# Substitutions in an antibody Fv against a Treponema phagedenis cupin domain protein

The target is a cupin domain protein from Treponema phagedenis: MVITKSEMTTRVQNELKGGKGEVRIIDYFKNDLVPNCKLFSEMTIPAGGSIGEHTHLNETEVYVIRSGSAIVTDSGKDLPAAAGDIVVTGHNQSHSIRNAGDTPLIITAVIVTE

The starting Fv, numbered sequentially along each chain, is: VH: QVQLQESGAEVMKPGASVKISCKATGYDFTNYDMEWMKQRPGGGLEYIGEIDVGTGRTYYNEKFKGKATFTADTSSNTAYMQLSSLTSEDSAVYYCARDDYFDFYWGQGTTLTVSS VL: DIELTQSPATLSVTPGDSVSLSCRASQSVKKNLHWYQQKSHEPPRLLIKYATQLESGIPSRFSGSGSGTDFTLSINSVETEDFGMYFCGQDFGGLRTFGGGTKLEIK

Every structure and binding outcome described here comes from computation, not from experiment.

## VL K30H

The VL K30H variant is built from the starting design and is predicted to be a far weaker binder. The original lysine, in CDR-L1, rests against target E53. Histidine is shorter and mostly uncharged, so it may be a poor partner for that carboxylate. The variant cannot be placed reliably on the target, and the starting design remains the running best.

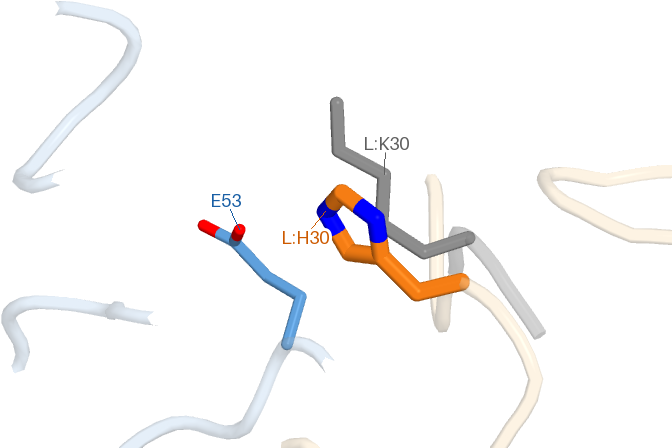
VL K30H beside target E53, with the old side chain gray, the new one orange and target residues blue. Each close-up shows one of several predicted models, with close polar atoms joined by dashes; only those that persist from model to model count as bonds in the text.

## VH T30R + VL K49L

If VH T30R + VL K49L is applied, predicted binding goes down. VH T30, in CDR-H1, hydrogen-bonds to target D32, while the framework residue VL K49 has no steady contact. Arginine might seem a good match for aspartate, but its length may not suit a site occupied by a short hydroxyl side chain. No dependable pose emerges, and either substitution could be responsible.

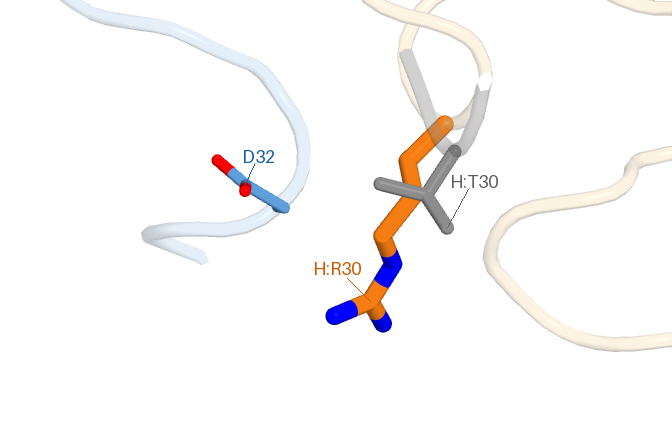
VH T30R with target D32.

## VH D33L + VL G93S

Against the running best, VH D33L + VL G93S is computed to be far worse. VH D33, in CDR-H1, forms a salt bridge with target K38, and leucine offers no polar interaction in exchange. VL G93 has no lasting contact, although replacing a glycine could restrict the CDR-L3 backbone. The pose is uncertain, and these possible causes cannot be separated.

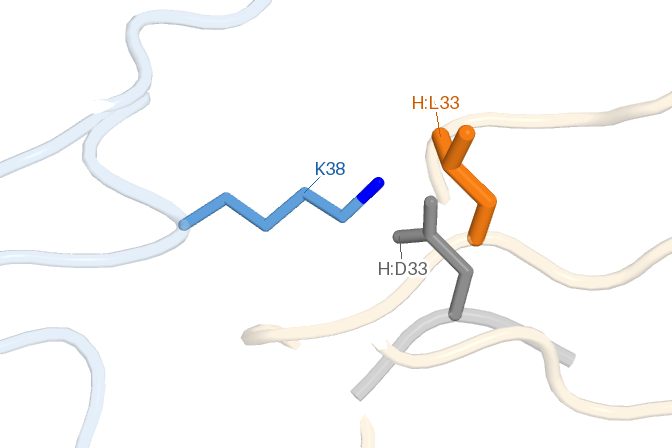
VH D33L with target K38.

## VH Y101R

Compared with the running best, the VH Y101R variant is predicted to bind far more weakly. This CDR-H3 tyrosine lies against target L16, K17, L39, M43, E61 and I111, and its backbone hydrogen-bonds to K17. Arginine could in principle pair with target E61, but no convincing complex results. The largely hydrophobic surroundings probably suit an aromatic ring better than a charge.

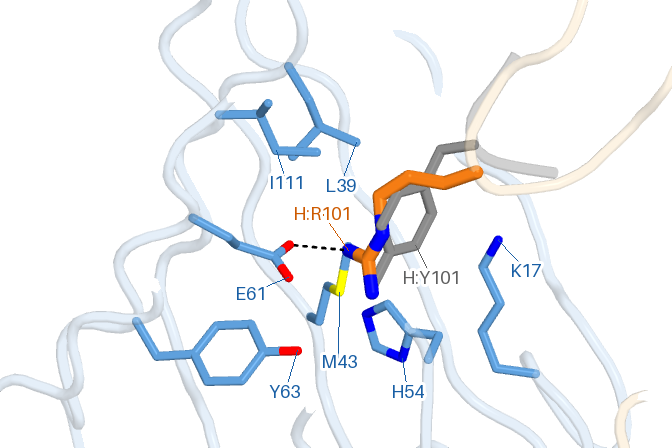
VH Y101R among target K17, L39, M43, E61 and I111.

## VL Y50L

Under VL Y50L, interaction with the target is expected to be strongly disfavoured. The CDR-L2 tyrosine lies across target K17 and G18, whereas the leucine variant has no well-defined pose. Glycine leaves the target backbone accessible, and a flat ring plausibly covers it better than a branched side chain does.

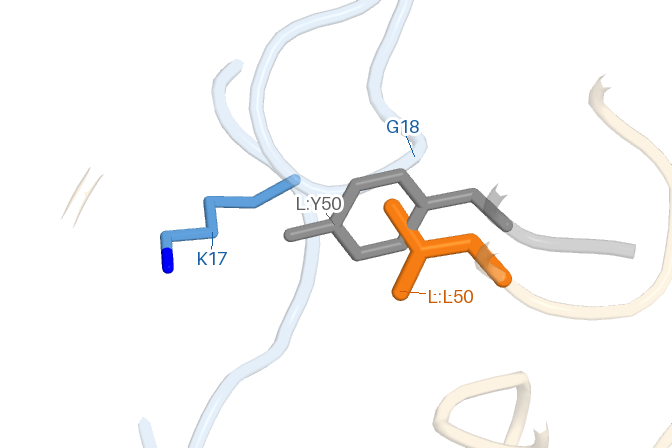
VL Y50L with target K17 and G18.

## VH N31D

Built from the running best, VH N31D is predicted to be neither stronger nor weaker. The CDR-H1 asparagine touches target K30 and N31 and makes backbone-mediated hydrogen bonds with the latter. Aspartate keeps those bonds and adds one to the backbone of target D32, but sits near that residue's negative charge. VH D28 also stops packing against target K30. The gains and costs may cancel, and the substitution is not kept.

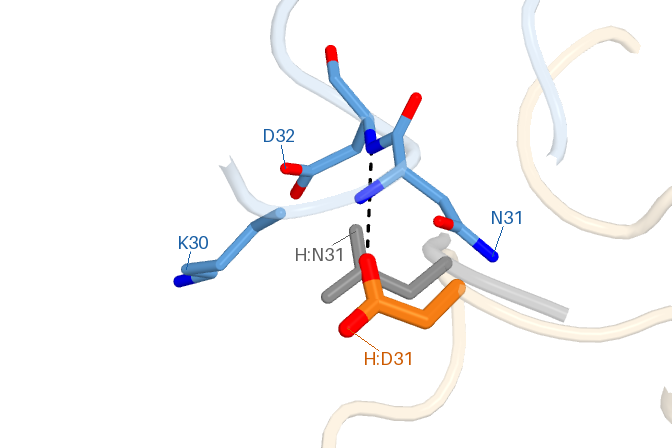
VH N31D with target K30, N31 and D32.

## VL K30R + VL Y50W

With VL K30R + VL Y50W applied, predicted binding falls steeply. Arginine preserves the positive charge beside target E53, and tryptophan preserves an aromatic face for target K17 and G18, yet the variant finds no reliable placement. Both replacements are bulkier, so crowding at either site is possible. Conserving chemical class does not guarantee a fit.

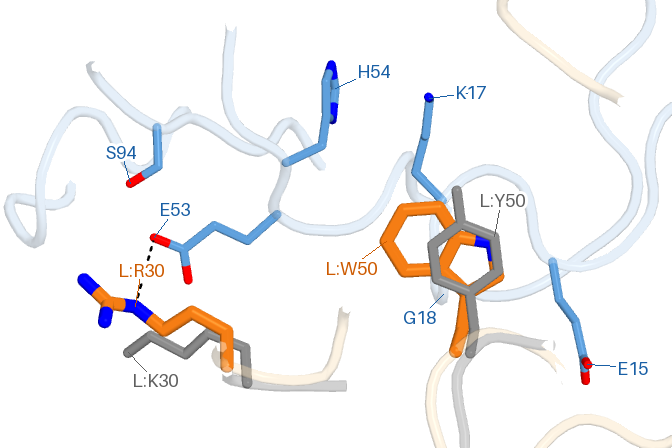
VL K30R + VL Y50W with target E15, K17, G18, E53, H54 and S94.

## VH N31R + VH D52N

Measured only in computation against the running best, VH N31R + VH D52N is far better. VH R31 trades the asparagine's contacts for hydrogen bonds to the backbone of target K30 and C37. In CDR-H2, VH D52 only grazes target T113, whereas asparagine hydrogen-bonds to target N36, T113 and the backbone of E114. Arginine's reach and the new amide donor both plausibly suit these polar groups, though neither is tested alone.

The pose also shifts. VH D28 leaves its salt bridge with target K30 and moves against target D32, to which VH T30 loses its hydrogen bond. Both substitutions are carried forward in the new running best.

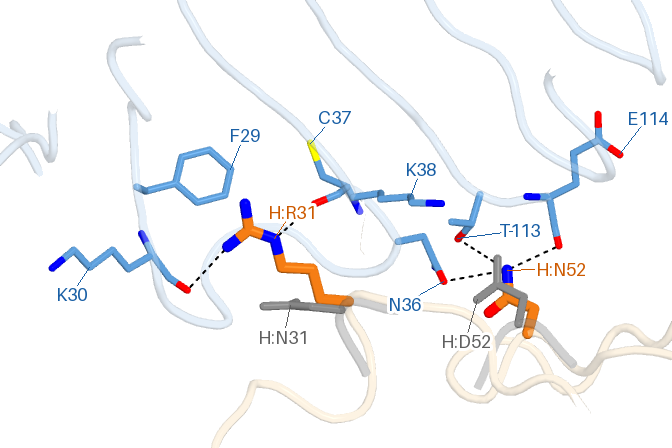
VH N31R + VH D52N with target K30, N36, C37, T113 and E114, the old binder laid onto the new pose.

## VH Y101E + VL Y50Q

Relative to the new running best, VH Y101E + VL Y50Q is predicted to bind far more weakly. The pair removes the rings that meet target K17: VH Y101, which also contacts target L16, L39, M43 and I111, and VL Y50, which also covers target G18. No trustworthy pose remains. Flexible polar side chains probably replace this packing poorly, but the share due to each is unknown.

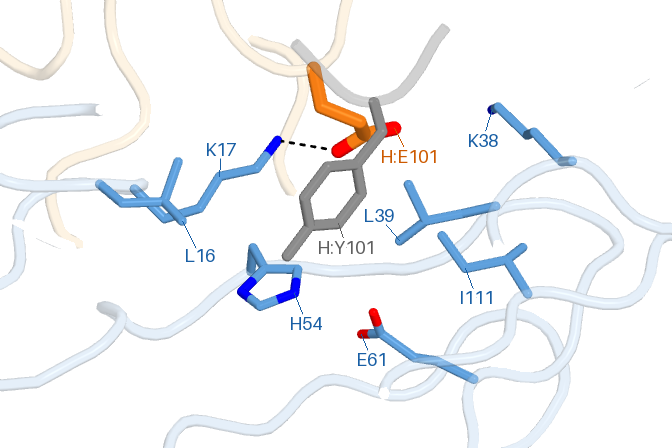
VH Y101E among target L16, K17, L39, E61 and I111.

## VH Y59R + VH F102Y

Under VH Y59R + VH F102Y, the modelled interaction is disfavoured. VH Y59, in CDR-H2, packs against target N58, while arginine only brushes target L57, N58 and N92. In CDR-H3, tyrosine keeps the phenylalanine's contacts with target R11, Q13, L16 and I25 but loses L39. The backbone bond from VL G94 to target N92 also disappears. Looser packing at either substituted site may outweigh a new contact between VH R31 and target K38.

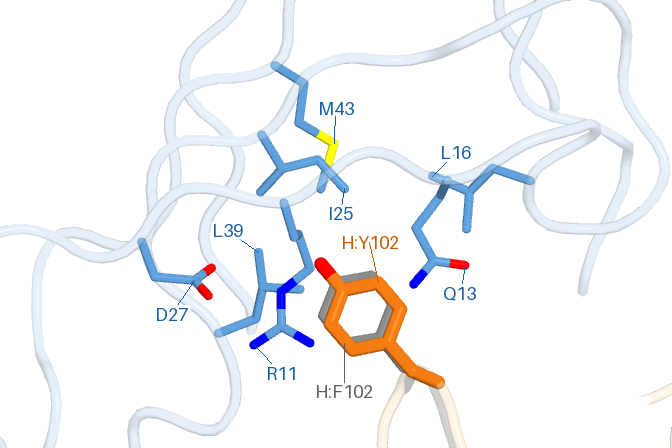
VH F102Y among target R11, Q13, L16, I25 and L39.

## VH D28Y + VH Y101K

The VH D28Y + VH Y101K variant, made from the running best, is predicted to be much the weaker binder. It removes a negative charge in CDR-H1 near target D32, but also puts lysine where a ring meets target L16, L39, M43 and I111. Its pose is unresolved. Trouble at VH 101 would agree with the VH Y101R result, although VH D28Y may contribute.

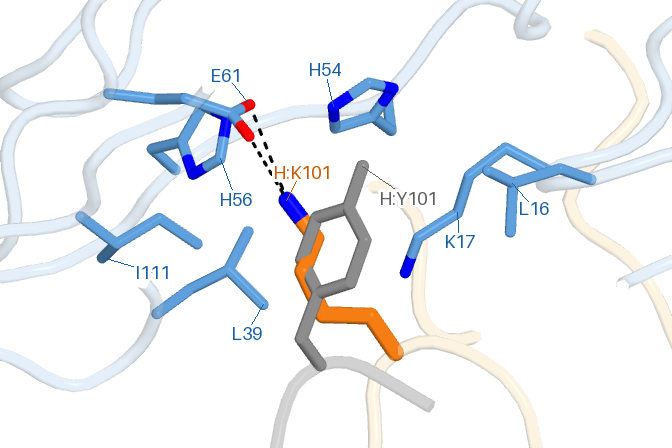
VH Y101K among target L16, K17, L39, E61 and I111.

## VH F102I + VL F92L

If VH F102I + VL F92L is introduced, computed binding drops sharply. VH F102 spans target R11, Q13, L16, I25 and L39, whereas isoleucine scarcely reaches Q13. In CDR-L3, VL L92 keeps the backbone bond to target T55 but touches H54 instead of E53 and S94. Some CDR-H1 contacts also lapse. The vacated patch at VH 102 is a plausible cause, though this pair does not isolate it.

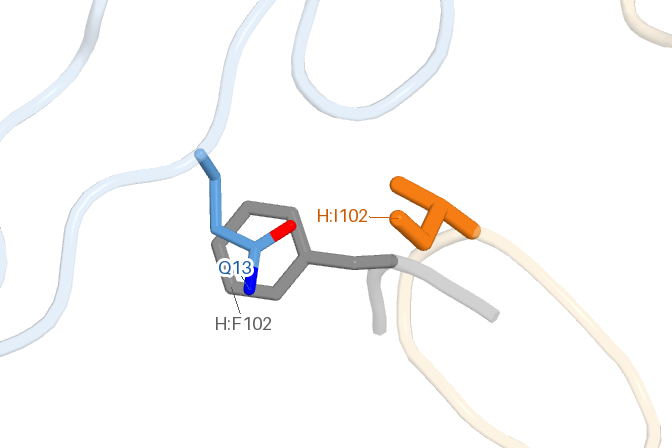
VH F102I with target Q13, the old binder laid onto the new pose.

## VH D33Y

Set against the running best, VH D33Y is predicted to be better. In the current pose, the aspartate rests on target T113 and no longer forms its original salt bridge with target K38. Tyrosine keeps the T113 contact, packs against target N58 and hydrogen-bonds to the backbone of target N58 and E114. VL F92 also gains contact with target H54. A ring tipped with a hydroxyl appears to supply both reach and polar bonding, and the substitution is carried forward.

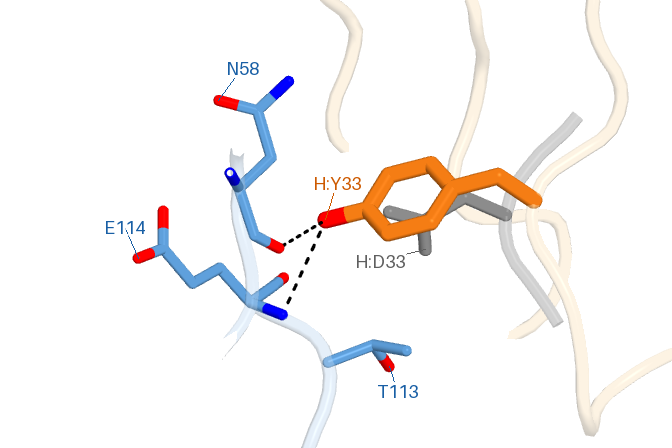
VH D33Y with target N58, T113 and E114.

## VH D28F + VH Y59S

The VH D28F + VH Y59S variant and the running best are expected to bind about equally. Phenylalanine lies against target K30, N31 and D32, shedding both the aspartate's charge repulsion and its hydrogen bond. Serine at VH 59 hardly reaches target N58 and loses the tyrosine's bond to target E114. A gain at one site may offset a loss at the other, or both may matter little. Neither is kept.

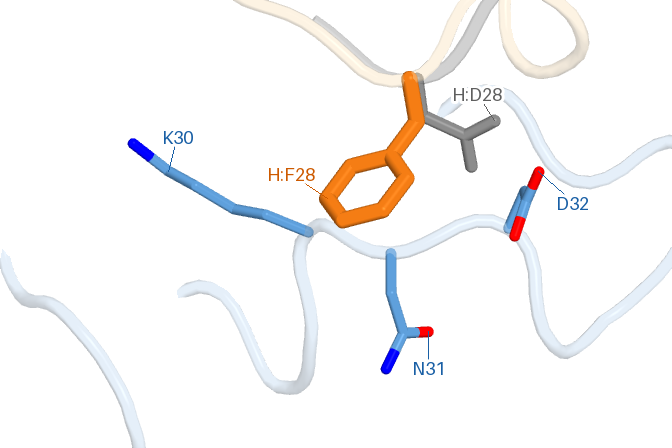
VH D28F with target K30, N31 and D32.

## VH D28S + VL F92L

Under VH D28S + VL F92L, interaction with the target is predicted to be favoured. Serine still touches target N31 but gives up the aspartate's contacts with target D32, including the like-charge approach. Leucine retains target E53 and the backbone bond to T55 while releasing H54 and S94. Elsewhere, VL K31 gains a hydrogen bond to the backbone of target G18 and VL Q53 one to target E15, while VL Y50 loses its bond to target K17.

Relief of repulsion may help, but the credit belongs to the pair, which joins the running best. Leucine's acceptance here suggests that VH F102I was the larger liability in the earlier pairing, although the backgrounds differ.

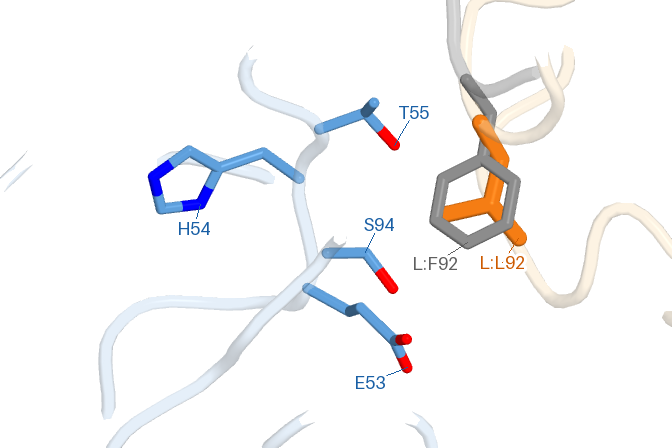
VL F92L with target E53, H54, T55 and S94.

## VL Y50F

The VL Y50F variant is built from this running best and is modelled as neither stronger nor weaker. Phenylalanine covers target K17 and G18 just as tyrosine does. Together with the large loss for leucine, this suggests that the ring matters more than its hydroxyl. Tyrosine stays.

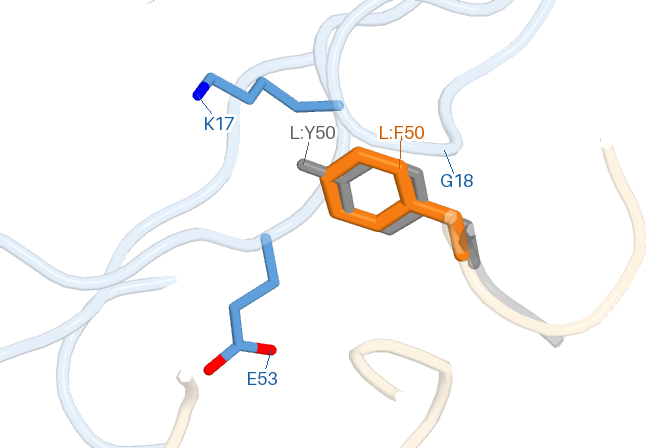
VL Y50F with target K17, G18 and E53.

## VH R31Y + VL Q53T

When VH R31Y + VL Q53T is applied, predicted binding goes down a long way. VH R31 hydrogen-bonds to the backbone of target F29, K30, N31 and K38. Tyrosine instead lies along target N31, D32, V34 and P35, bonding to the backbone of D32. In CDR-L2, threonine keeps a hydrogen bond to target E15 but loses glutamine's packing and its bond to that residue's backbone. Lost backbone bonding at either site could explain the decline, and the pair is not kept.

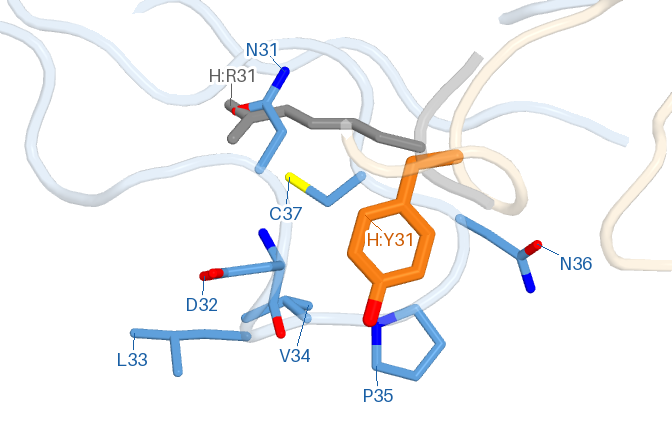
VH R31Y with target N31, D32, V34 and P35.

## VH D28S + VH N31R + VH D33Y + VH D52N + VL F92L

The best design overall combines these substitutions. It has a confidently modelled interface and is predicted to bind far better than the starting Fv.

Its sequence is: VH: QVQLQESGAEVMKPGASVKISCKATGYSFTRYYMEWMKQRPGGGLEYIGEINVGTGRTYYNEKFKGKATFTADTSSNTAYMQLSSLTSEDSAVYYCARDDYFDFYWGQGTTLTVSS VL: DIELTQSPATLSVTPGDSVSLSCRASQSVKKNLHWYQQKSHEPPRLLIKYATQLESGIPSRFSGSGSGTDFTLSINSVETEDFGMYFCGQDLGGLRTFGGGTKLEIK

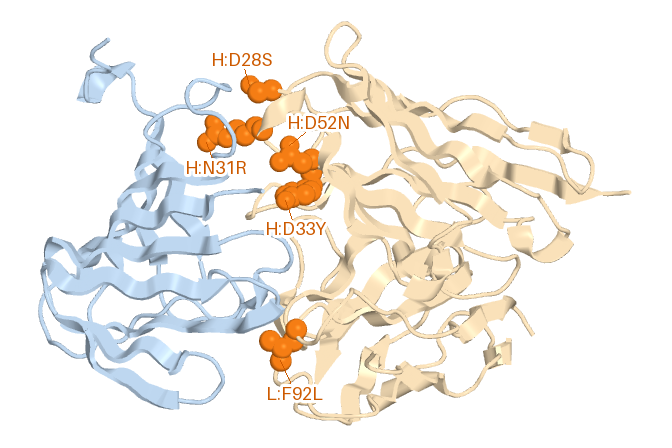
The final complex, with the target pale blue, the binder pale orange and side chains that differ from the start as orange spheres.

## What the target wants from a binder

The predictions favour an aromatic core: tyrosine at VH 101 against target L16, L39, M43 and I111, phenylalanine at VH 102 against target R11, Q13 and I25, and tyrosine or phenylalanine at VL 50 over target K17 and G18.

Around that core, they favour side chains that hydrogen-bond to the target, often to its backbone. These include tyrosine at VH 33 and, as a pair, arginine at VH 31 with asparagine at VH 52. Lysine at VL 30 suits target E53. Neutral serine at VH 28, near acidic target D32, is favoured together with leucine at VL 92.

The predictions argue most directly against arginine at VH 101, leucine at VL 50 and histidine at VL 30. Other charges at VH 101, replacement of VH F102 and loss of VH R31 also accompany weaker predicted binding, though always alongside another substitution, so the case for avoiding them is less certain.